User: The target is an F5/8 type C domain-containing protein from Bacteroidota. Its site mixes aromatic rings, charged side chains and loop backbone. How does a helical minibinder satisfy such different chemistries at once?

Target: MKTSDTISATFFKKPNKYTIDIKSKYNPQYHAGGTNGLLDGIFGTTNWCKGDWQGYHSQDFEAVVDLQEIKSISEIHSNYLQDQRSWILMPTKVEYYTSVDNVNITSLGISSNDVNPKQEENSIKDFRCISTPINARYVKIKAYNFGKLPEWHTGFGGDAFIFIDEITIK

Starting binder: GYEEKLRAVEILEEKLVAVEYIVAKSDDDKLDELLRDFTGHMNIVGHKLIKGTVTIADLKEAVRLLQNVEDRIAQ

A model of the two together, with the target as the first chain:
Amino acid sequence: MKTSDTISATFFKKPNKYTIDIKSKYNPQYHAGGTNGLLDGIFGTTNWCKGDWQGYHSQDFEAVVDLQEIKSISEIHSNYLQDQRSWILMPTKVEYYTSVDNVNITSLGISSNDVNPKQEENSIKDFRCISTPINARYVKIKAYNFGKLPEWHTGFGGDAFIFIDEITIK
Amino acid sequence: GYEEKLRAVEILEEKLVAVEYIVAKSDDDKLDELLRDFTGHMNIVGHKLIKGTVTIADLKEAVRLLQNVEDRIAQ
Repeated sequence: MKTSDTISATFFKKPNKYTIDIKSKYNPQYHAGGTNGLLDGIFGTTNWCKGDWQGYHSQDFEAVVDLQEIKSISEIHSNYLQDQRSWILMPTKVEYYTSVDNVNITSLGISSNDVNPKQEENSIKDFRCISTPINARYVKIKAYNFGKLPEWHTGFGGDAFIFIDEITIK
Repeated sequence: GYEEKLRAVEILEEKLVAVEYIVAKSDDDKLDELLRDFTGHMNIVGHKLIKGTVTIADLKEAVRLLQNVEDRIAQ
């Protein structure tokens, strides 16, 4: 990678051994380093043109992160962009699930959107779930797509994108 | 016809991917804005293609916006 963030690749080690299985299919042009790009500690800016965001058109985002071992966790975050002019809207909500075996999956919590979809300024929102510590190996994330663009939108009747740059689990 | 319009949109989408790659590596705010204009129009074109309502005028506008991006890249 020979970009303006070369120093980050040199000085940042991957923050964890986590792996991710993305059930949704990102648009090839909005790949942000591919499947593992959501775990690399690199956050996007409000300018999506720089390639730091994964984009998912007309679909929910759904993924399972494998922590590689059972760990005590208390925080799950995922980070999203709104650029309303570009048809990029916040998820309506993000639901988080935990499991020790990826078979028996329990809902941990929901983070609901509070960013006004009509606002013209771009924004970034951290959808977080903070809980008392629990043991988990697998963390499932489901972000619910805004859906059809409403009458007030210049793209009325079209389908929104979800743009996500990072999932953080502590 | 529909097939010709479908092929035209496919070509435009291929070119969109190519210019996005270049723009992502640039440090040029004007280029970013030109890309946003082209991308926004291509969202509309894609929606119209699905509905069967895309027109030649839509495609000509997409070509114009793509040309604006390409001209800026060539500078």

Reply: We can take it step by step, comparing each variant with the best design so far. All structures and outcomes here come from computed predictions, not measurements.

User: Binder E33, in helix 2, forms a salt bridge with target R85. Is the binder predicted to bind better with E33Q?

Reply: No, about the same. Q33 makes no lasting target contact, which suggests the bridge is dispensable. E33 stays.

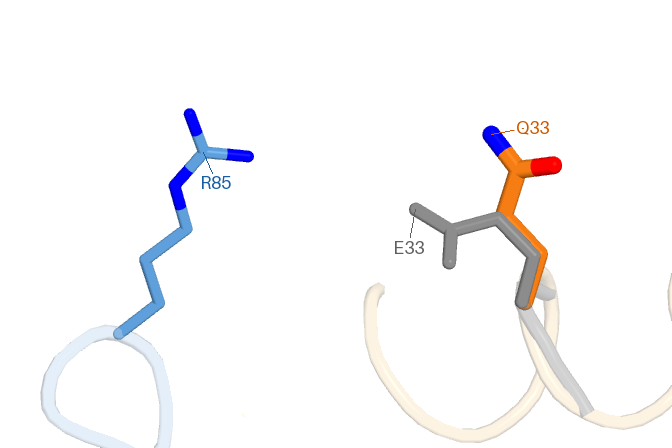
E33Q beside target R85, with the old side chain gray, the new one orange and target residues blue. The close-ups each come from a single predicted structure, whose polar contacts are dashed; the text follows the consensus of the predictions, so the two can differ.

User: Does E33Y, replacing the same bridging glutamate, give tighter predicted binding than the best design so far?

Reply: No, less tight. The tyrosine variant cannot be placed reliably, so contacts do not explain the loss. E33 stays again.

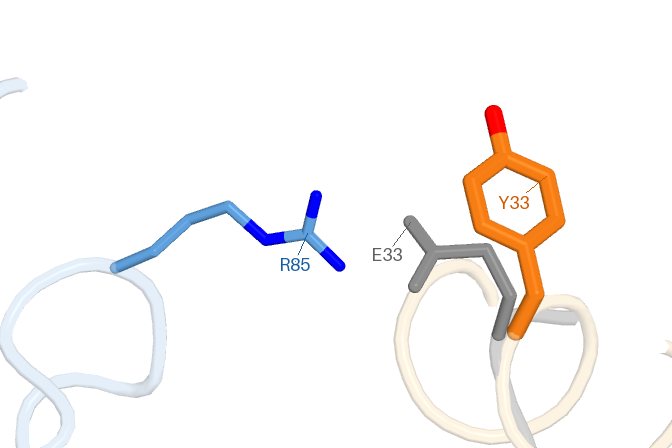
E33Y beside target R85.

User: Binder R36, in helix 2, lies against target W48 and C49, pairs with D83 and sits near the positive R85. Is modelled binding preserved with R36V?

Reply: Preserved and greatly improved. V36 rests on target W48 and R85. A compact, neutral side chain probably keeps nonpolar contact while relieving charge repulsion, outweighing the lost salt bridge. R36V carries forward.

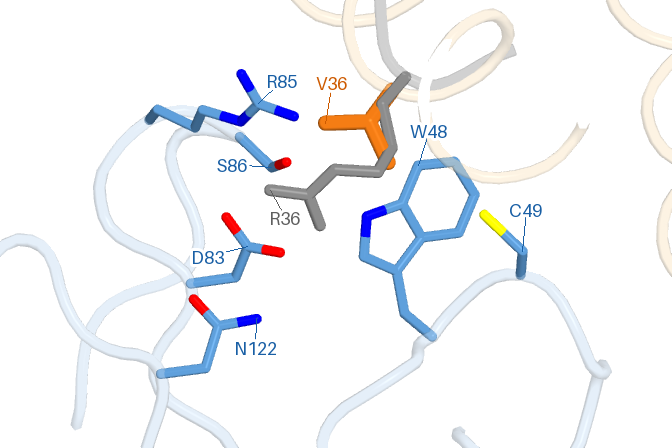
R36V among target W48, C49, D83 and R85.

User: Next door, binder L35 touches target W48 and C49. Is binding expected to be better with L35K?

Reply: No, far worse. No dependable arrangement emerges, but a charged amine plausibly suits this nonpolar patch poorly. L35 stays.

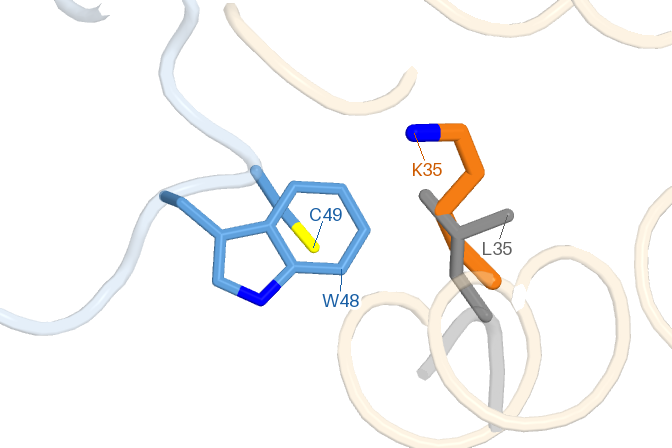
L35K beside target W48 and C49.

User: Binder D32, in helix 2, hydrogen-bonds to target N47, touches C49 and forms a salt bridge with target K50. Is the D32E variant predicted to bind more tightly?

Reply: No, much less tightly. Its new contacts are uncertain. Since the charge is unchanged, the extra methylene may push the carboxylate out of line with its partners. D32 stays.

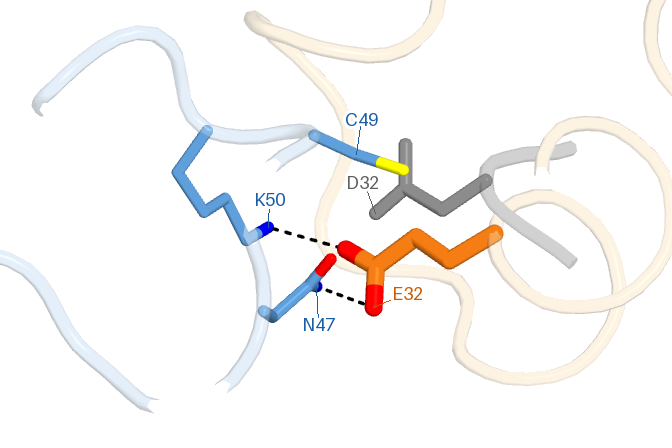
D32E with target N47, C49 and K50.

User: Binder V63, in helix 3, has no consistent contact with the target. Is computed binding preserved with V63I?

Reply: Yes, essentially preserved. I63 also stays clear of the target, probably why the added carbon matters little. V63 remains.

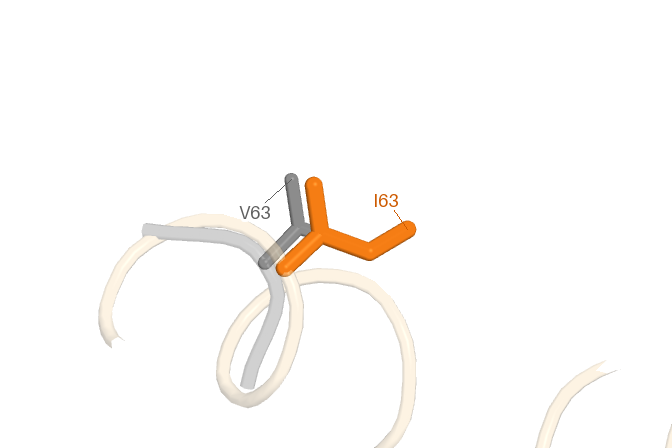
V63I, with no target residue near enough to draw.

User: Binder H47, in helix 2, lies against target G157 and G158. Does H47S make predicted binding better?

Reply: No, worse. S47 only grazes those glycines and target W87. Glycines leave backbone exposed for a ring to cover, and serine seems too short to do that. H47 stays.

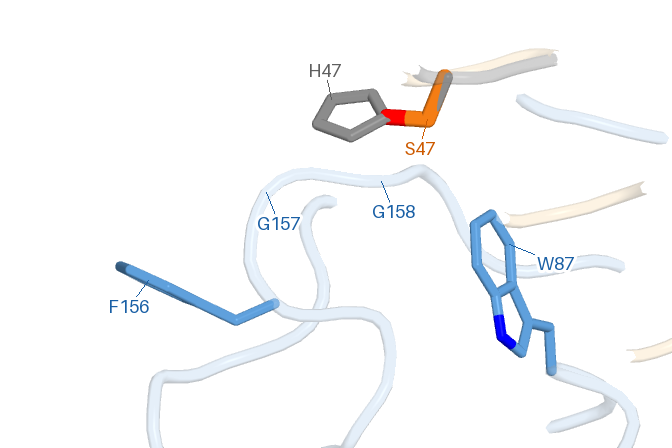
H47S near target W87, G157 and G158.

User: Binder A24, in helix 1, touches target K50. Is the A24D variant expected to bind more tightly?

Reply: No, far less tightly. D24 still touches the lysine but gains no salt bridge. The spot may be too cramped for a larger group, even one of complementary charge. A24 stays.

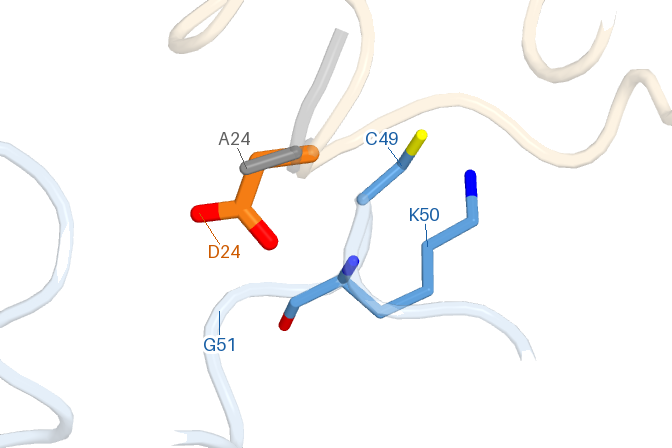
A24D beside target C49, K50 and G51.

User: In helix 1, binder V23 has a backbone hydrogen bond to target K50, while binder L35 meets target W48 and C49. Is predicted binding preserved with V23M and L35Y together?

Reply: No, it's sharply reduced. Both positions keep those contacts, but binder E20 loses its hydrogen bond and packing with target Y30, and binder A24 parts from target K50. Added bulk may shift helix 1, though neither edit can be blamed alone. Neither is kept.

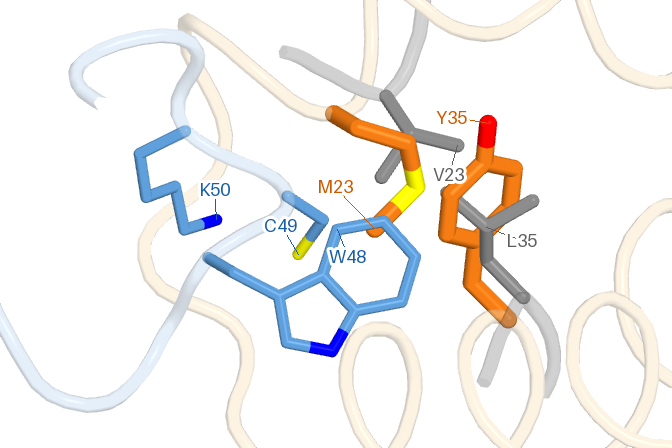
L35Y and V23M with target W48, C49 and K50.

User: Binder N43, in helix 2, hydrogen-bonds to the backbone of target S86 and leans on W87. Is modelled binding better with N43M?

Reply: No, worse. M43 contacts target W87 and F161, and binder E20 gains a hydrogen bond to target Q29. These apparently cannot repay the lost backbone bond. N43 stays.

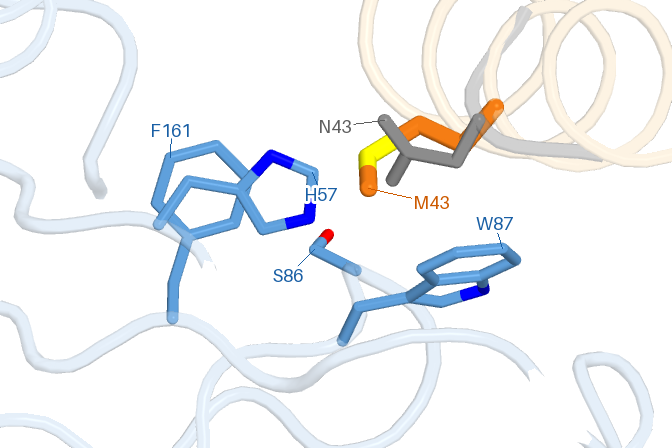
N43M near target S86, W87 and F161.

User: Back at binder A24, against target K50, does A24L give tighter predicted binding?

Reply: No, much weaker. L24 still meets the lysine. With both an acidic and a nonpolar replacement faring badly, size is the likely problem. Alanine remains.

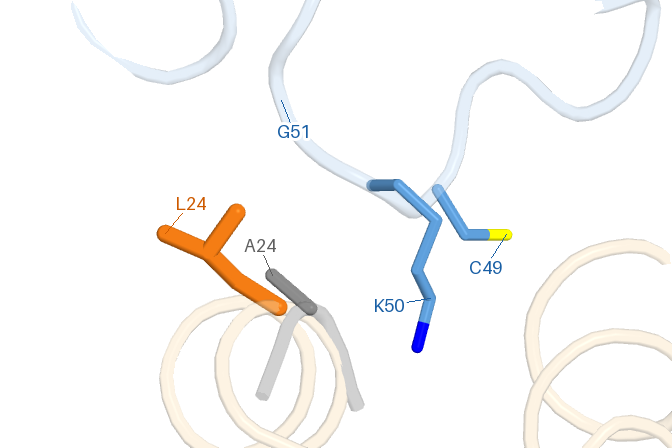
A24L beside target C49, K50 and G51.

User: Binder V36 rests on target W48 and R85. Is computed binding preserved with V36Y?

Reply: No, it's greatly reduced. Y36 keeps those contacts and hydrogen-bonds to target N47 and the W48 backbone, while binder H47 reaches target W87. However, binder E20 loses its packing with target Y30, as does binder L35 with target W48. The large ring probably disturbs the surrounding fit, despite its extra bonds. V36 stays.

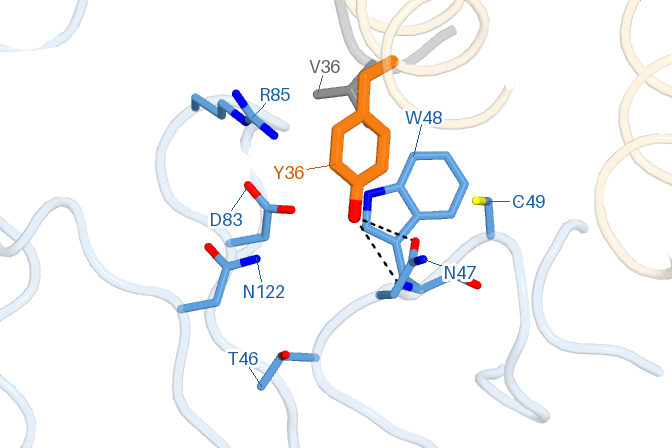
V36Y among target N47, W48 and R85.

User: Binder G40, in helix 2, makes no stable target contact. Is the binder predicted to bind better with G40I?

Reply: Yes, better. I40 settles against target R85 and S86, and binder N43 now touches target F161. Isoleucine likely fills a gap, and may also steady the helix compared with flexible glycine. G40I carries forward.

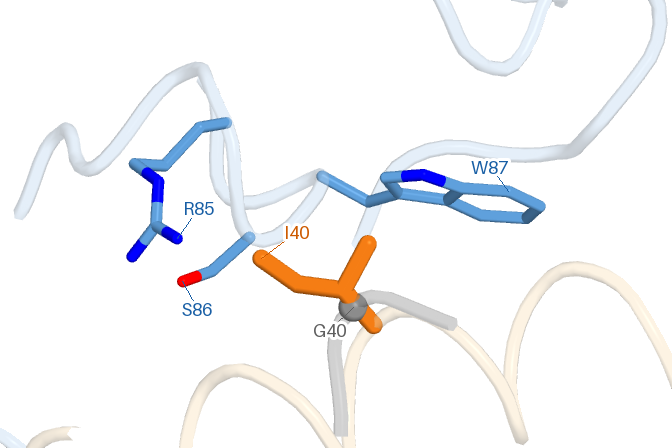
G40I near target R85, S86 and W87.

User: Binder E20, in helix 1, touches target Q29 and Y30, hydrogen-bonding to the latter. Binder I50, in helix 2, has no regular target partner. With E20H and I50K, is binding expected to be tighter than for the best design so far?

Reply: Yes, much tighter. H20 nestles against target Q29, Y30, W48 and C49, hydrogen-bonding to Q29 and the C49 backbone. The binder's new K50 forms a salt bridge with target D159, and binder T39 gains a hydrogen bond to target Q29. Binder L35 and N43 lose touch with target W48 and F161, respectively. The change at position 20, the new charge pair or both could explain the gain. Both edits carry forward.

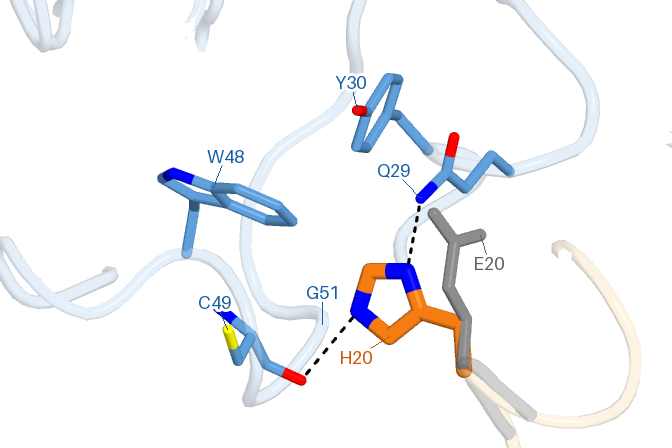
E20H among target Q29, Y30, W48 and C49.

User: Binder N43 still bonds to the target's S86 backbone and touches W87. Is modelled binding preserved with N43S?

Reply: No, it's reduced. S43 keeps the tryptophan contact but loses the bond, while binder D37 gains a salt bridge with target R85. As with methionine, the missing backbone hydrogen bond is the likely cost. N43 stays.

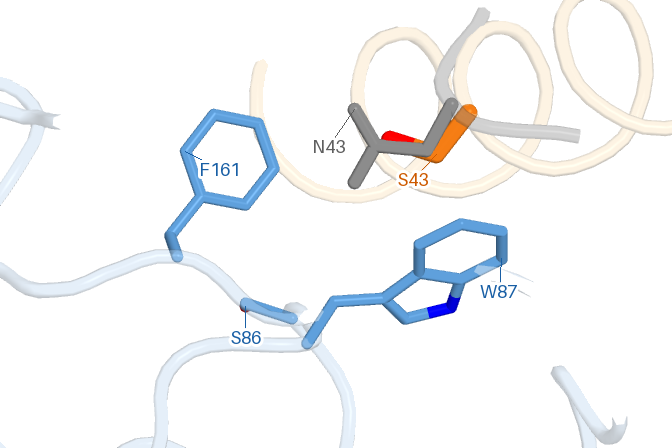
N43S near target S86, W87 and F161.

User: Binder H20 contacts target Q29, Y30, W48 and C49, bonding to Q29 and the C49 backbone. Is predicted binding better with H20S?

Reply: No, about the same. S20 keeps only the hydrogen bond to target Q29. Binder L35 regains target W48, and binder V23 loses its backbone bond to target K50. The ring's packing thus seems dispensable, so the earlier gain may owe more to removing the glutamate or adding the lysine. H20 stays.

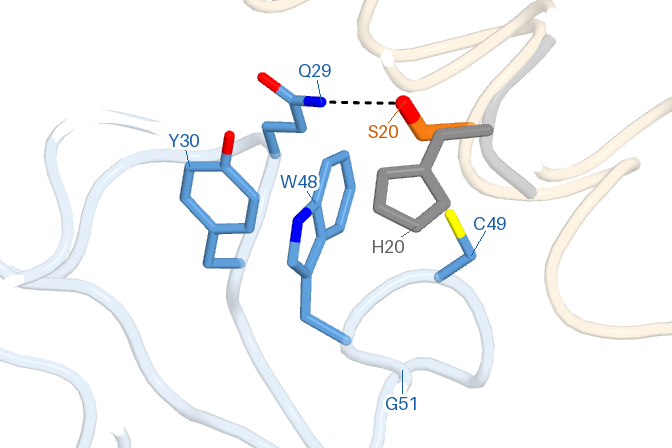
H20S among target Q29, Y30, W48 and C49.

User: Which design ranks highest, and what does this target want from a binder?

Reply: The design with E20H, R36V, G40I and I50K, which is predicted to bind far better than the start and has a confidently modelled interface.

Its sequence: GYEEKLRAVEILEEKLVAVHYIVAKSDDDKLDELLVDFTIHMNIVGHKLKKGTVTIADLKEAVRLLQNVEDRIAQ

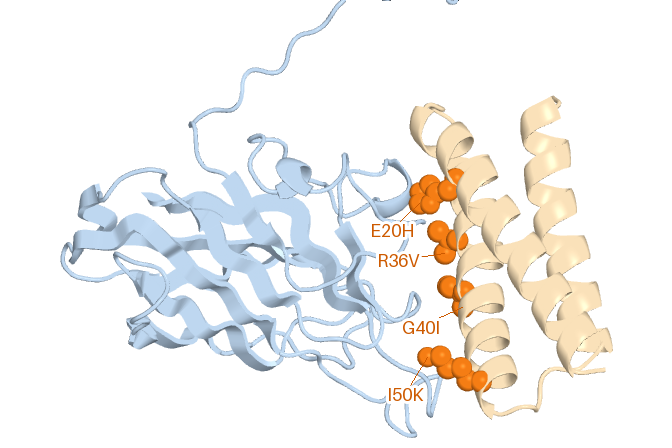
The whole final complex, with the target pale blue, the binder pale orange and side chains that differ from the start as orange spheres.

The predictions favor closely fitted side chains around target W48, C49 and K50: on the binder, a small alanine at 24, the short acid aspartate at 32, nonpolar leucine at 35 and compact valine at 36. Against the target's loops, they favor isoleucine at binder position 40, asparagine at 43 for its backbone hydrogen bond, and histidine at 47 to cover the glycines. They also favor a neutral hydrogen-bonding residue at 20, histidine or serine, combined with lysine at 50 facing target D159.

They disfavor larger residues at binder position 24, a longer acid at 32, tyrosine at 33, lysine at 35, arginine or tyrosine at 36, methionine or serine at 43, serine at 47, and V23M paired with L35Y. Across this site, a side chain's fit appears to matter more than how many contacts it makes.